Client: The target is a four-helix bundle copper-binding protein from Clostridium: MRVATMTTNNYQRCIDECNRCAKVCYECFEACVNEPDLNTKGNLVKTLMECAKMCEMLAELMSINDQFAKEHCRFCASICDKCAQECGIFKDDHYQKCAQECSACAKECRKISDM

The starting minibinder has 94 residues: DDDDDEDDDDEDDDDRDERIKLLAKILEEILERFEKIFEEQIEYIKELADDDDDKEIYELQPRIIKRHFNELKEFIDSLIEKLDKEIKRDDDDD

The two are predicted to dock like this:
């Protein structure tokens, strides 16, 4: 018999963080691609898209009690940490907001992957 | 100087077009990487399903992963098409 509280409560907080992180990363991506200094932000654009899409997929997989949640969360946390670091270099509000959300998402993902 | 956006010397369309083409290339590289990662994840799940009596539990994850890849592909292709139109719009003004 599985522990029901672990499959519901732990995943729901991570699901919520992933959805929030994905939205912020998409918004940050749109702002970034419209800036004239894209050459200096090529890695950031790539990381923002990777983070956004992985978070979207992870939130849906966790919603169906995915057996691979620990592995996906480990990978997602790594991407979110990278995104937070790269966004944190820039002082603009949308990059700072994205860094904060990605850091929070990575912490929630690590809680699951470390179980 | 008071603005955060300093594109006063964005006078050369070639520089803007090069940046747009760079973005399109990065997006294609992202798509290729995700395709490989998602194919590996789906294949791994199918191997686990072959060893498990409860195969139906393992069929949802590959569908979800494939749908997210298709959505990413559609999004990236649409964005690249928009970027390509921005470059060609200058040509169409002739």
């Amino acid at each position: 018999m599985r522990v029901a509280t672990m499959t519901t409560n732990n995943y729901q907080r991570c699901i919520d963080e992933c959805n929030r992180c994905a939205k912020v990363c998409y918004e940050c991506f749109e702002a970034c691609v419209n800036e004239p200094d894209l050459n200096t932000k090529g890695n950031l654009v790539k990381t923002l898209m990777e983070c956004a899409k992985m978070c979207e997929m992870l939130a849906e997989l966790m919603s169906i009690n995915d057996q691979f949640a620990k592995e996906h969360c480990r990978f997602c946390a790594s991407i979110c940490d990278k995104c937070a670091q790269e966004c944190g270099i820039f002082k603009d509000d949308h990059y700072q907001k994205c860094a904060q959300e990605c850091s929070a998402c990575a912490k929630e993902c690590r809680k699951i992957s470390d179980m | 100087d008071d603005d955060d956006d300093e594109d006063d010397d964005d006078e050369d369309d070639d520089d803007r077009d090069e940046r747009i083409k760079l973005l399109a290339k990065i997006l294609e590289e992202i798509l290729e990487r995700f395709e490989k990662i998602f194919e590996e994840q789906i294949e791994y799940i199918k191997e686990l399903a072959d060893d498990d009596d409860d195969k139906e539990i393992y069929e949802l994850q590959p569908r979800i992963i494939k749908r997210h890849f298709n959505e990413l592909k559609e999004f990236i292709d649409s964005l690249i098409e928009k970027l390509d139109k921005e470059i060609k719009r200058d040509d169409d003004d002739d």

Where do they meet?

Consultant: Two binder helices lie across a mostly helical site. Helix 1 runs from target Val33 and Asn39, past Met49 and Met54, to Phe68. Helix 2 covers target Lys53, Met57, Glu60 and Leu61. All structures and binding effects here are predictions, not measurements, and may be mistaken.

Client: Each step mutates the parent, the best binder so far. What does I26Y do?

Consultant: Ile26, in helix 1, touches target Gly42 and Lys46. The mutation ranks better and is kept. Tyrosine rests against target Leu38, Gly42 and Val45, its ring probably filling space left by glycine's lack of a side chain.

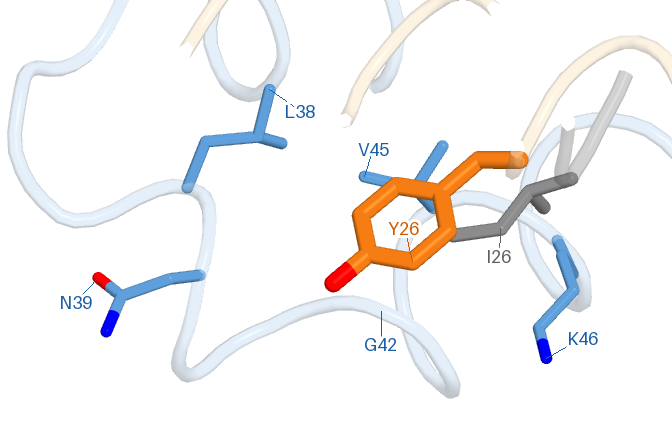
I26Y, with the old side chain gray, the new one orange, and target Leu38, Asn39, Gly42, Val45 and Lys46 blue. Dashes in these pictures mark polar contacts in a single prediction; the text goes by what most predictions agree on, which may be fewer bonds.

Client: And Y26I+R33L?

Consultant: This removes that ring along with Arg33, which forms a salt bridge with target Glu50 but lies near the like charges of target Lys46 and Lys82. The ranking is about level, so the parent stays. Ile26 meets target Val45 and Lys46, and Leu33 meets Glu50. Relieving charge repulsion may offset losing the tyrosine.

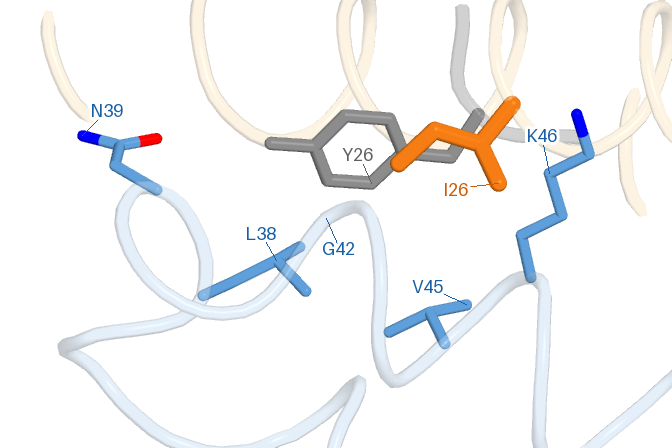
Y26I beside target Leu38, Gly42, Val45 and Lys46.

Client: What about Y26Q+F34R?

Consultant: Tyr26 covers target Gly42 and its neighbors, while Phe34 sits among target Met49, Glu50, Lys53 and Met54. The pair ranks far worse. No reliable binding arrangement emerges. Putting polar and charged groups where rings cover greasy surface is plausibly costly, though neither mutation is isolated.

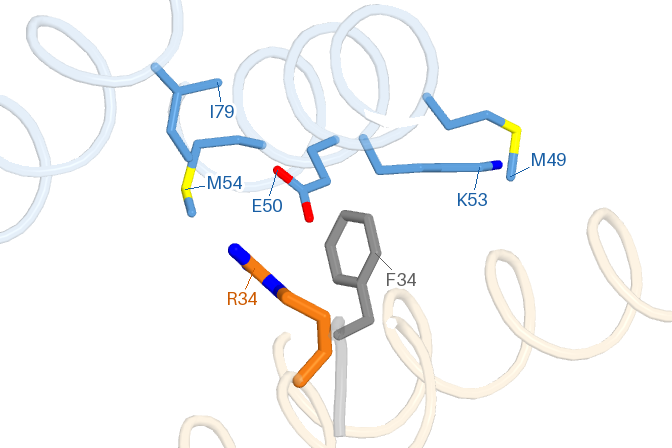
F34R with target Met49, Glu50, Lys53 and Met54.

Client: How does R33K+H68F fare?

Consultant: Arg33 pairs with target Glu50; His68, in helix 2, touches target Glu56 and Met57 and hydrogen-bonds to Glu60. This is a predicted loss. Lysine keeps the salt bridge, while phenylalanine adds contact with target Lys53 but cannot make the hydrogen bond, perhaps the greater cost.

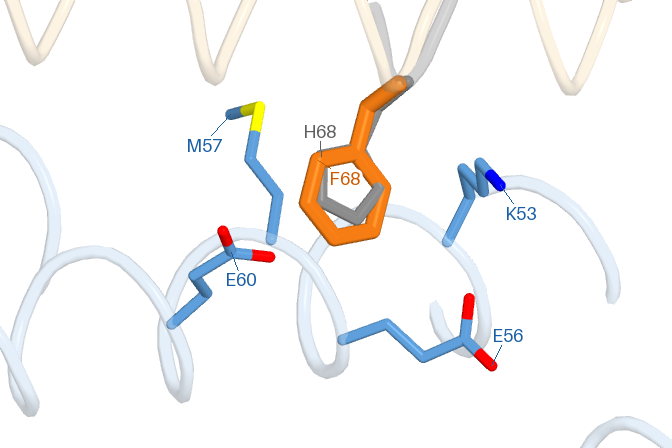
H68F with target Lys53, Glu56, Met57 and Glu60.

Client: And L72A+F75H?

Consultant: In helix 2, Leu72 contacts target Met49 and Lys53, and the binder's Phe75 only grazes that methionine. The result is superior by the score and becomes the parent. Both new residues touch target Lys53, His75 with a hydrogen bond, and binder Ile37 now reaches target Met54. The lysine's polar partner may help, as may closer seating over alanine.

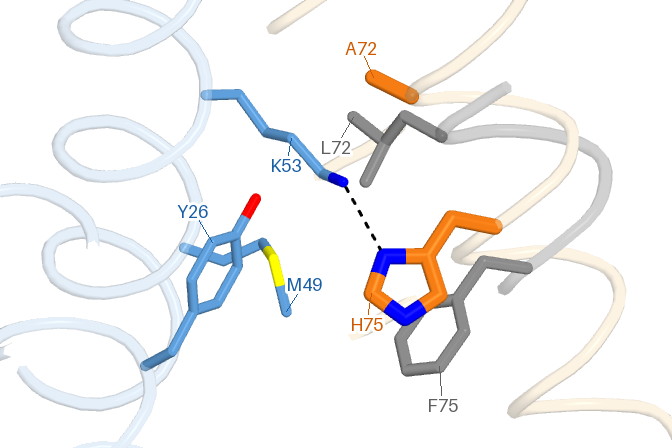
L72A+F75H with target Tyr26, Met49 and Lys53.

Client: What happens with R19Y+A72Q?

Consultant: Arg19, in helix 1, skims target Glu35, Pro36 and Leu38, and Ala72 touches target Lys53. The predicted loss is large. Yet Tyr19 hydrogen-bonds to the backbone of target Pro36, and Gln72 to target Lys53. These contacts don't explain the drop, though crowding at position 72 is possible.

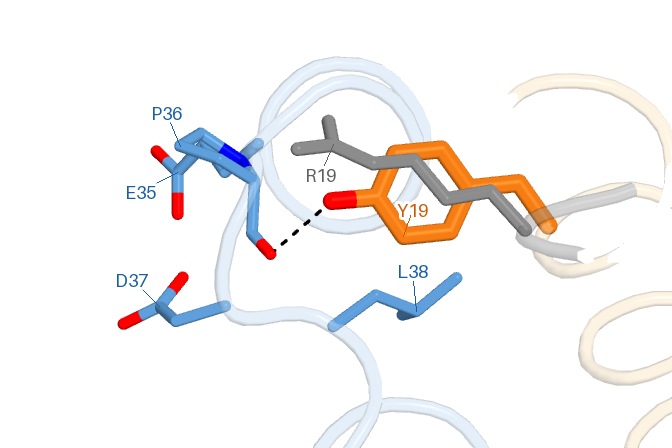
R19Y near target Glu35, Pro36, Asp37 and Leu38.

Client: And E29W alone?

Consultant: Glu29, in helix 1, makes a salt bridge with target Lys46. The mutant ranks worse. Tryptophan lies against that lysine, as Tyr26 now does, and Arg33 loses its like-charge contacts, but apparently none of this replaces the charge pair.

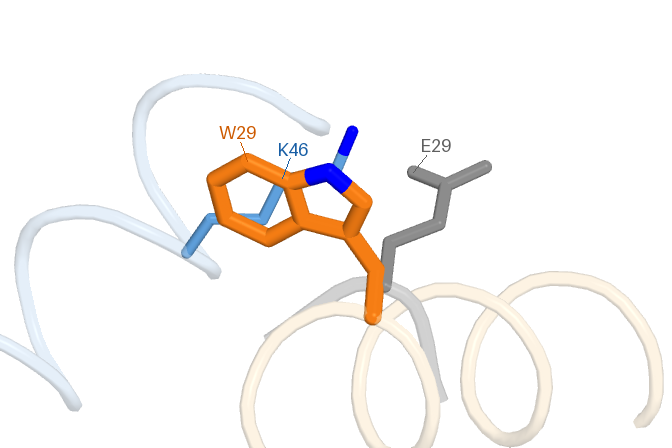
E29W beside target Lys46.

Client: What about L22S+E29R?

Consultant: Leu22, in helix 1, leans on target Leu38 and Asn39, and Glu29 has its salt bridge. This is far inferior by the score. Ser22 hydrogen-bonds to target Asn39 but gives up the packing, and Arg29 puts a positive charge beside target Lys46. Both could contribute.

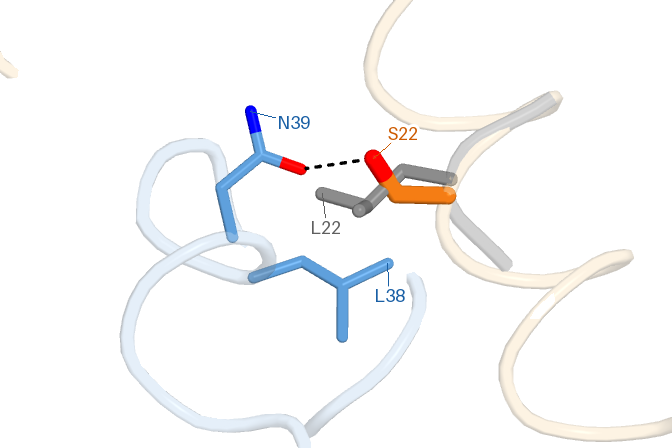
L22S with target Leu38 and Asn39.

Client: How about R33T+K55Q?

Consultant: Arg33 pairs with target Glu50 near two target lysines; Lys55, in helix 2, has no lasting contact. The ranking hardly moves, and the parent stays. Neither new residue steadily touches the target, suggesting that the arginine's attraction and repulsion roughly cancel.

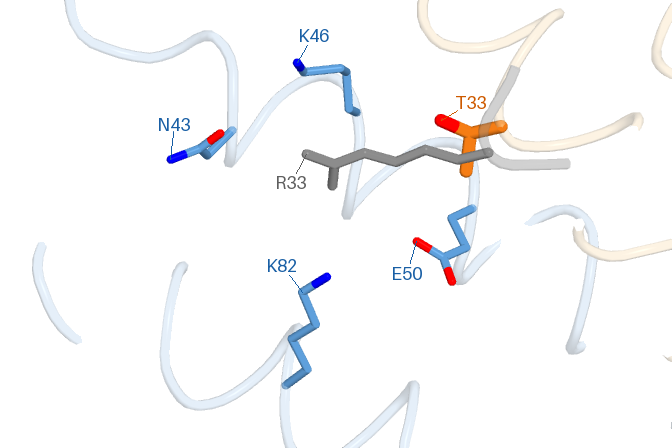
R33T with target Asn43, Lys46, Glu50 and Lys82.

Client: And R33Y+I57A?

Consultant: The same arginine goes, together with helix 2's Ile57, which touches target Gln67. This is a predicted gain, and both mutations carry forward. Tyr33 lies against target Glu50 and hydrogen-bonds to it, while Ala57 makes no steady contact. Tyrosine may engage the glutamate without repelling the lysines, though alanine's share is unknown.

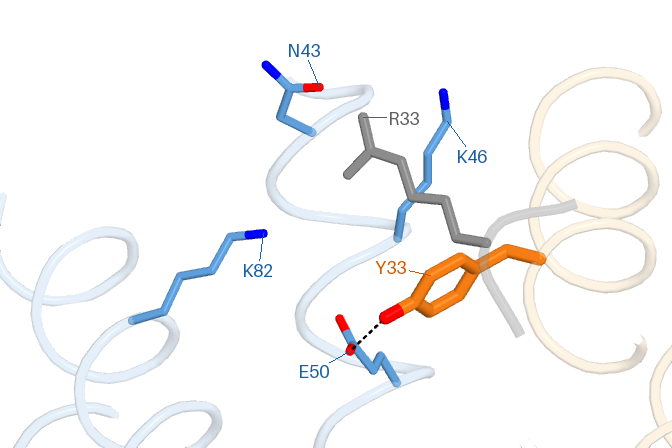
R33Y with target Asn43, Lys46, Glu50 and Lys82.

Client: What does L22V+I37V do?

Consultant: Leu22 touches target Leu38 and Asn39; Ile37, also in helix 1, touches target Met54 and Phe75. It ranks about the same and isn't kept. Val37 holds both partners, Val22 holds only Asn39, and Tyr26 gains hydrogen bonds to the target backbone. Smaller hydrophobic side chains seem tolerated here.

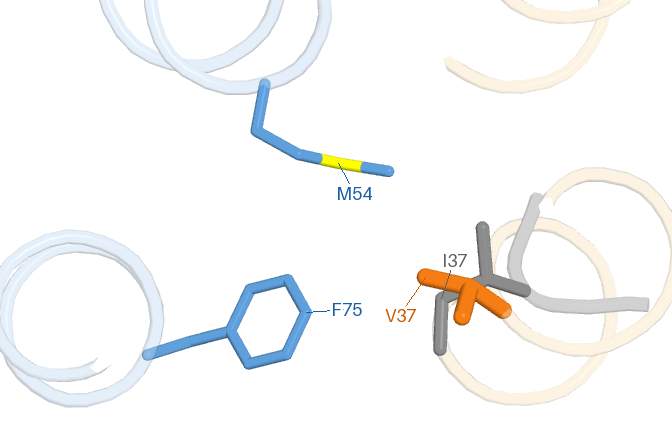
I37V with target Met54 and Phe75.

Client: And Y44N?

Consultant: Tyr44, in helix 1, rests on target Glu71. There is no clear change, so the parent stays. Asparagine has no steady contact, which suggests the ring contributes little.

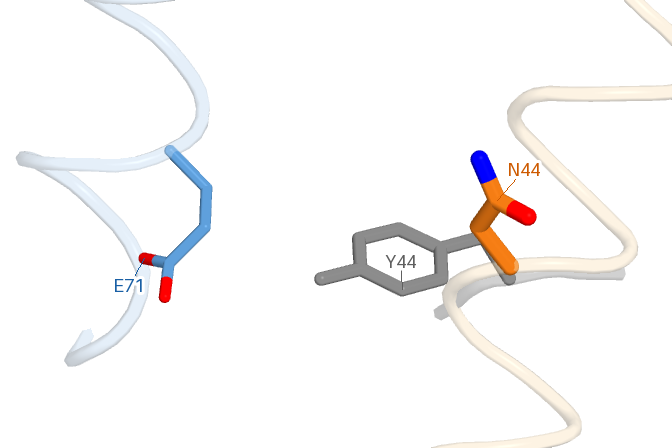
Y44N beside target Glu71.

Client: What about I30T+I64V+I76V?

Consultant: In helix 1, Ile30 contacts target Lys46 and Met49. In helix 2, Ile64 contacts target Glu60, Leu61 and the target's own Ile64, while Ile76 brushes target Met49. The trio is inferior by the score. Thr30 keeps its partners, but Val64 loses target Ile64 and Val76 has no steady contact. Binder Tyr33 loses its hydrogen bond, although Leu27 gains target Phe29. Thinner hydrophobic packing is a likely cause, with no single mutation to blame on this evidence.

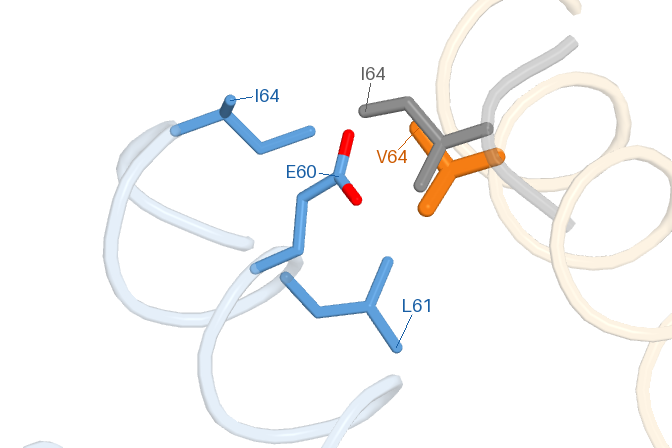
I64V with target Glu60, Leu61 and Ile64.

Client: And L48Y?

Consultant: Leu48, late in helix 1, sits against target Phe68. The ranking is essentially unchanged, and leucine stays. Tyrosine touches the same ring, as does binder Tyr44 now, so extra aromatic surface seems to add little.

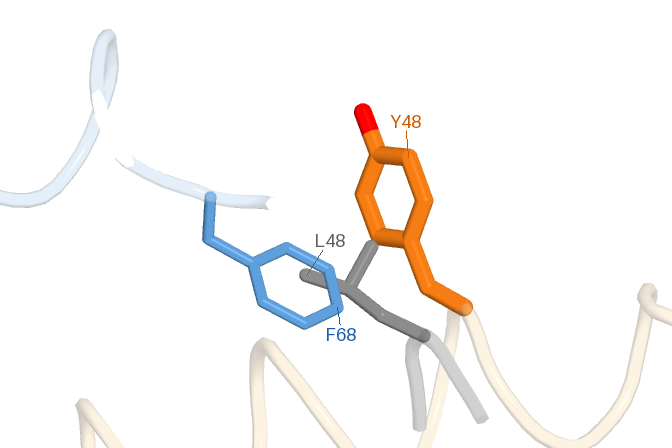
L48Y beside target Phe68.

Client: How does Y44W compare?

Consultant: Tyr44 again starts on target Glu71. The mutant roughly ties with the parent and isn't kept. Tryptophan also reaches target His72, but with asparagine ranking similarly, the position seems indifferent to size.

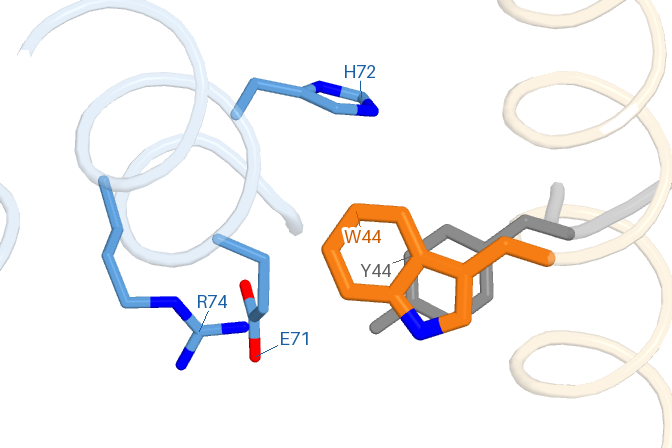
Y44W with target Glu71, His72 and Arg74.

Client: What about L23D+A72D?

Consultant: Leu23, in helix 1, touches target Val33, and Ala72 touches target Lys53. The pair ranks far worse. Asp23 hydrogen-bonds to target Leu38 and Asn39, and Asp72 forms a salt bridge with Lys53, but the binder shifts and Glu29 loses its bridge to target Lys46. Burying carboxylates strips away their water, which probably costs more than the new bonds repay.

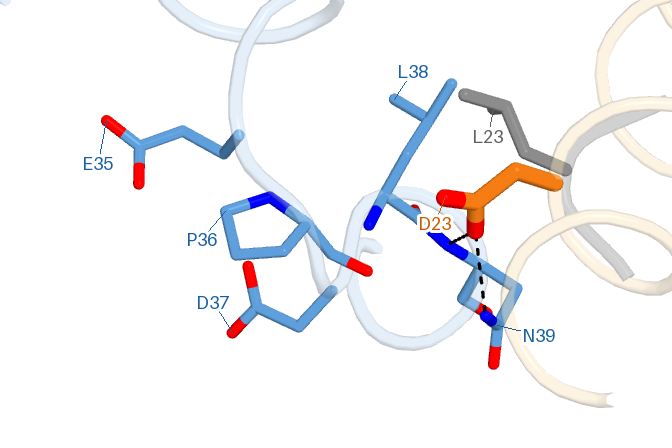
L23D, with the old binder laid onto the new pose, near target Pro36, Leu38 and Asn39.

Client: And L22V+I45S+D52R?

Consultant: All are in helix 1. Leu22 contacts target Leu38 and Asn39, Ile45 grazes target Phe68 and His72, and Asp52 scarcely reaches target Gln67. This ranks better and becomes the parent. Ser45 hydrogen-bonds to target His72. Arg52 bonds to the backbone of target Gln67 and, with binder Ala49, covers Phe68. Val22 keeps both partners, and Tyr26 bonds to their backbone. Those Tyr26 bonds also appear with L22V+I37V, without a gain, so positions 45 and 52 are the likelier contributors.

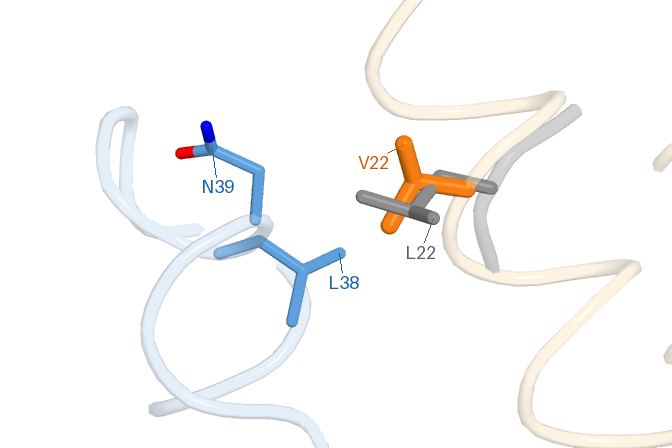
L22V with target Leu38 and Asn39.

Client: What does Q41N+Q61S do?

Consultant: Gln41, in helix 1, lies against target Phe75; Gln61, in helix 2, hydrogen-bonds to target Asp66 and touches Phe68. The outcome is a predicted loss. Asn41 bonds to target His72 and Ser61 keeps the Asp66 bond, but both shorter side chains lose their aromatic partners, which may explain it.

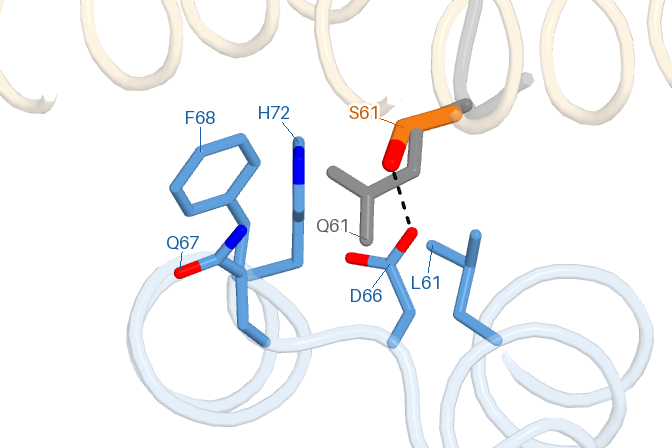
Q61S with target Leu61, Asp66, Gln67 and Phe68.

Client: And R52H+Q61V?

Consultant: Arg52 and Gln61 bond to the target loop at Gln67 and Asp66, and both touch its Phe68. The ranking holds about even, so the parent stays. His52 still meets Phe68, Val61 just brushes target Leu61 and Ile64, and both hydrogen bonds go. The contacts don't explain the tie, but neither bond appears essential.

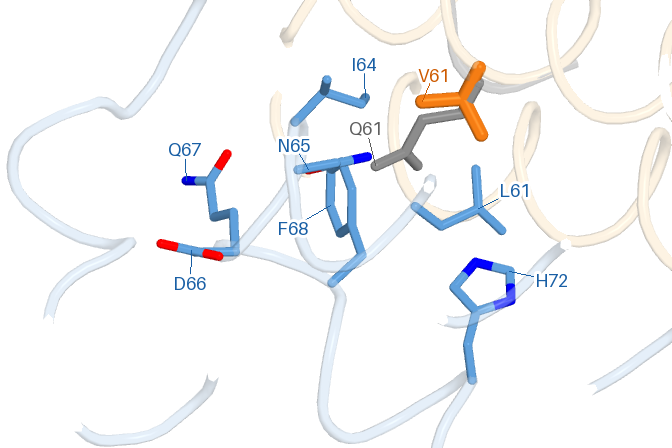
Q61V with target Leu61, Ile64, Asp66 and Phe68.

Client: Which design is best overall?

Consultant: The one carrying L22V+I26Y+R33Y+I45S+D52R+I57A+L72A+F75H. It ranks far better than the start, with a confidently predicted interface. Its sequence is: DDDDDEDDDDEDDDDRDERIKVLAKYLEEILEYFEKIFEEQIEYSKELADDRDDKEAYELQPRIIKRHFNEAKEHIDSLIEKLDKEIKRDDDDD

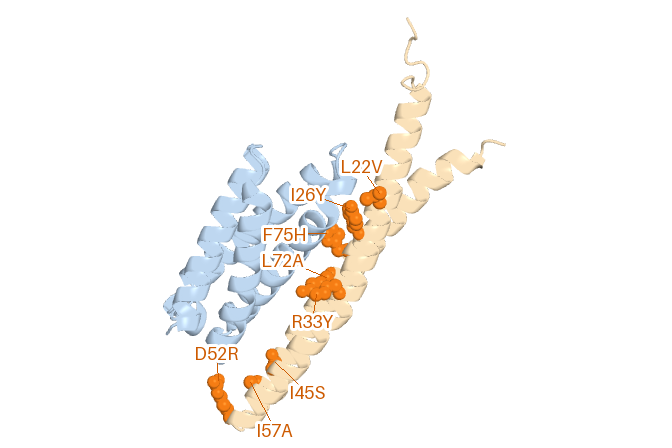
The final complex, with the target pale blue, the binder pale orange and side chains that differ from the start as orange spheres.

Client: What does this target want from a binder?

Consultant: The predictions favor a hydrophobic center, with binder Ile30, Phe34, Phe38 and Ile65 over the target's methionines, and binder Leu60 and Ile64 around target Ile64. They favor nonpolar residues at binder positions 22 and 23, and tyrosine at 26 over target Gly42, the only gain traced to a single mutation.

Around that center, they favor matched polar partners: binder Glu29 for target Lys46 and, less cleanly separated, binder Tyr33, His68 and His75 for target Glu50, Glu60 and Lys53 respectively. The best design also has a small alanine at 72, Gln41 reaching target Phe75, and Ser45 bonding to target His72. Binder positions 44 and 48 tolerate the alternatives tried.

The predictions disfavor losing the acid at 29 and, judging from combined mutations, charges at 23 or 34, glutamine or aspartate at 72, and trimming several packing residues at once. New hydrogen bonds alone do not ensure a predicted gain, especially when existing packing or charge pairs are lost.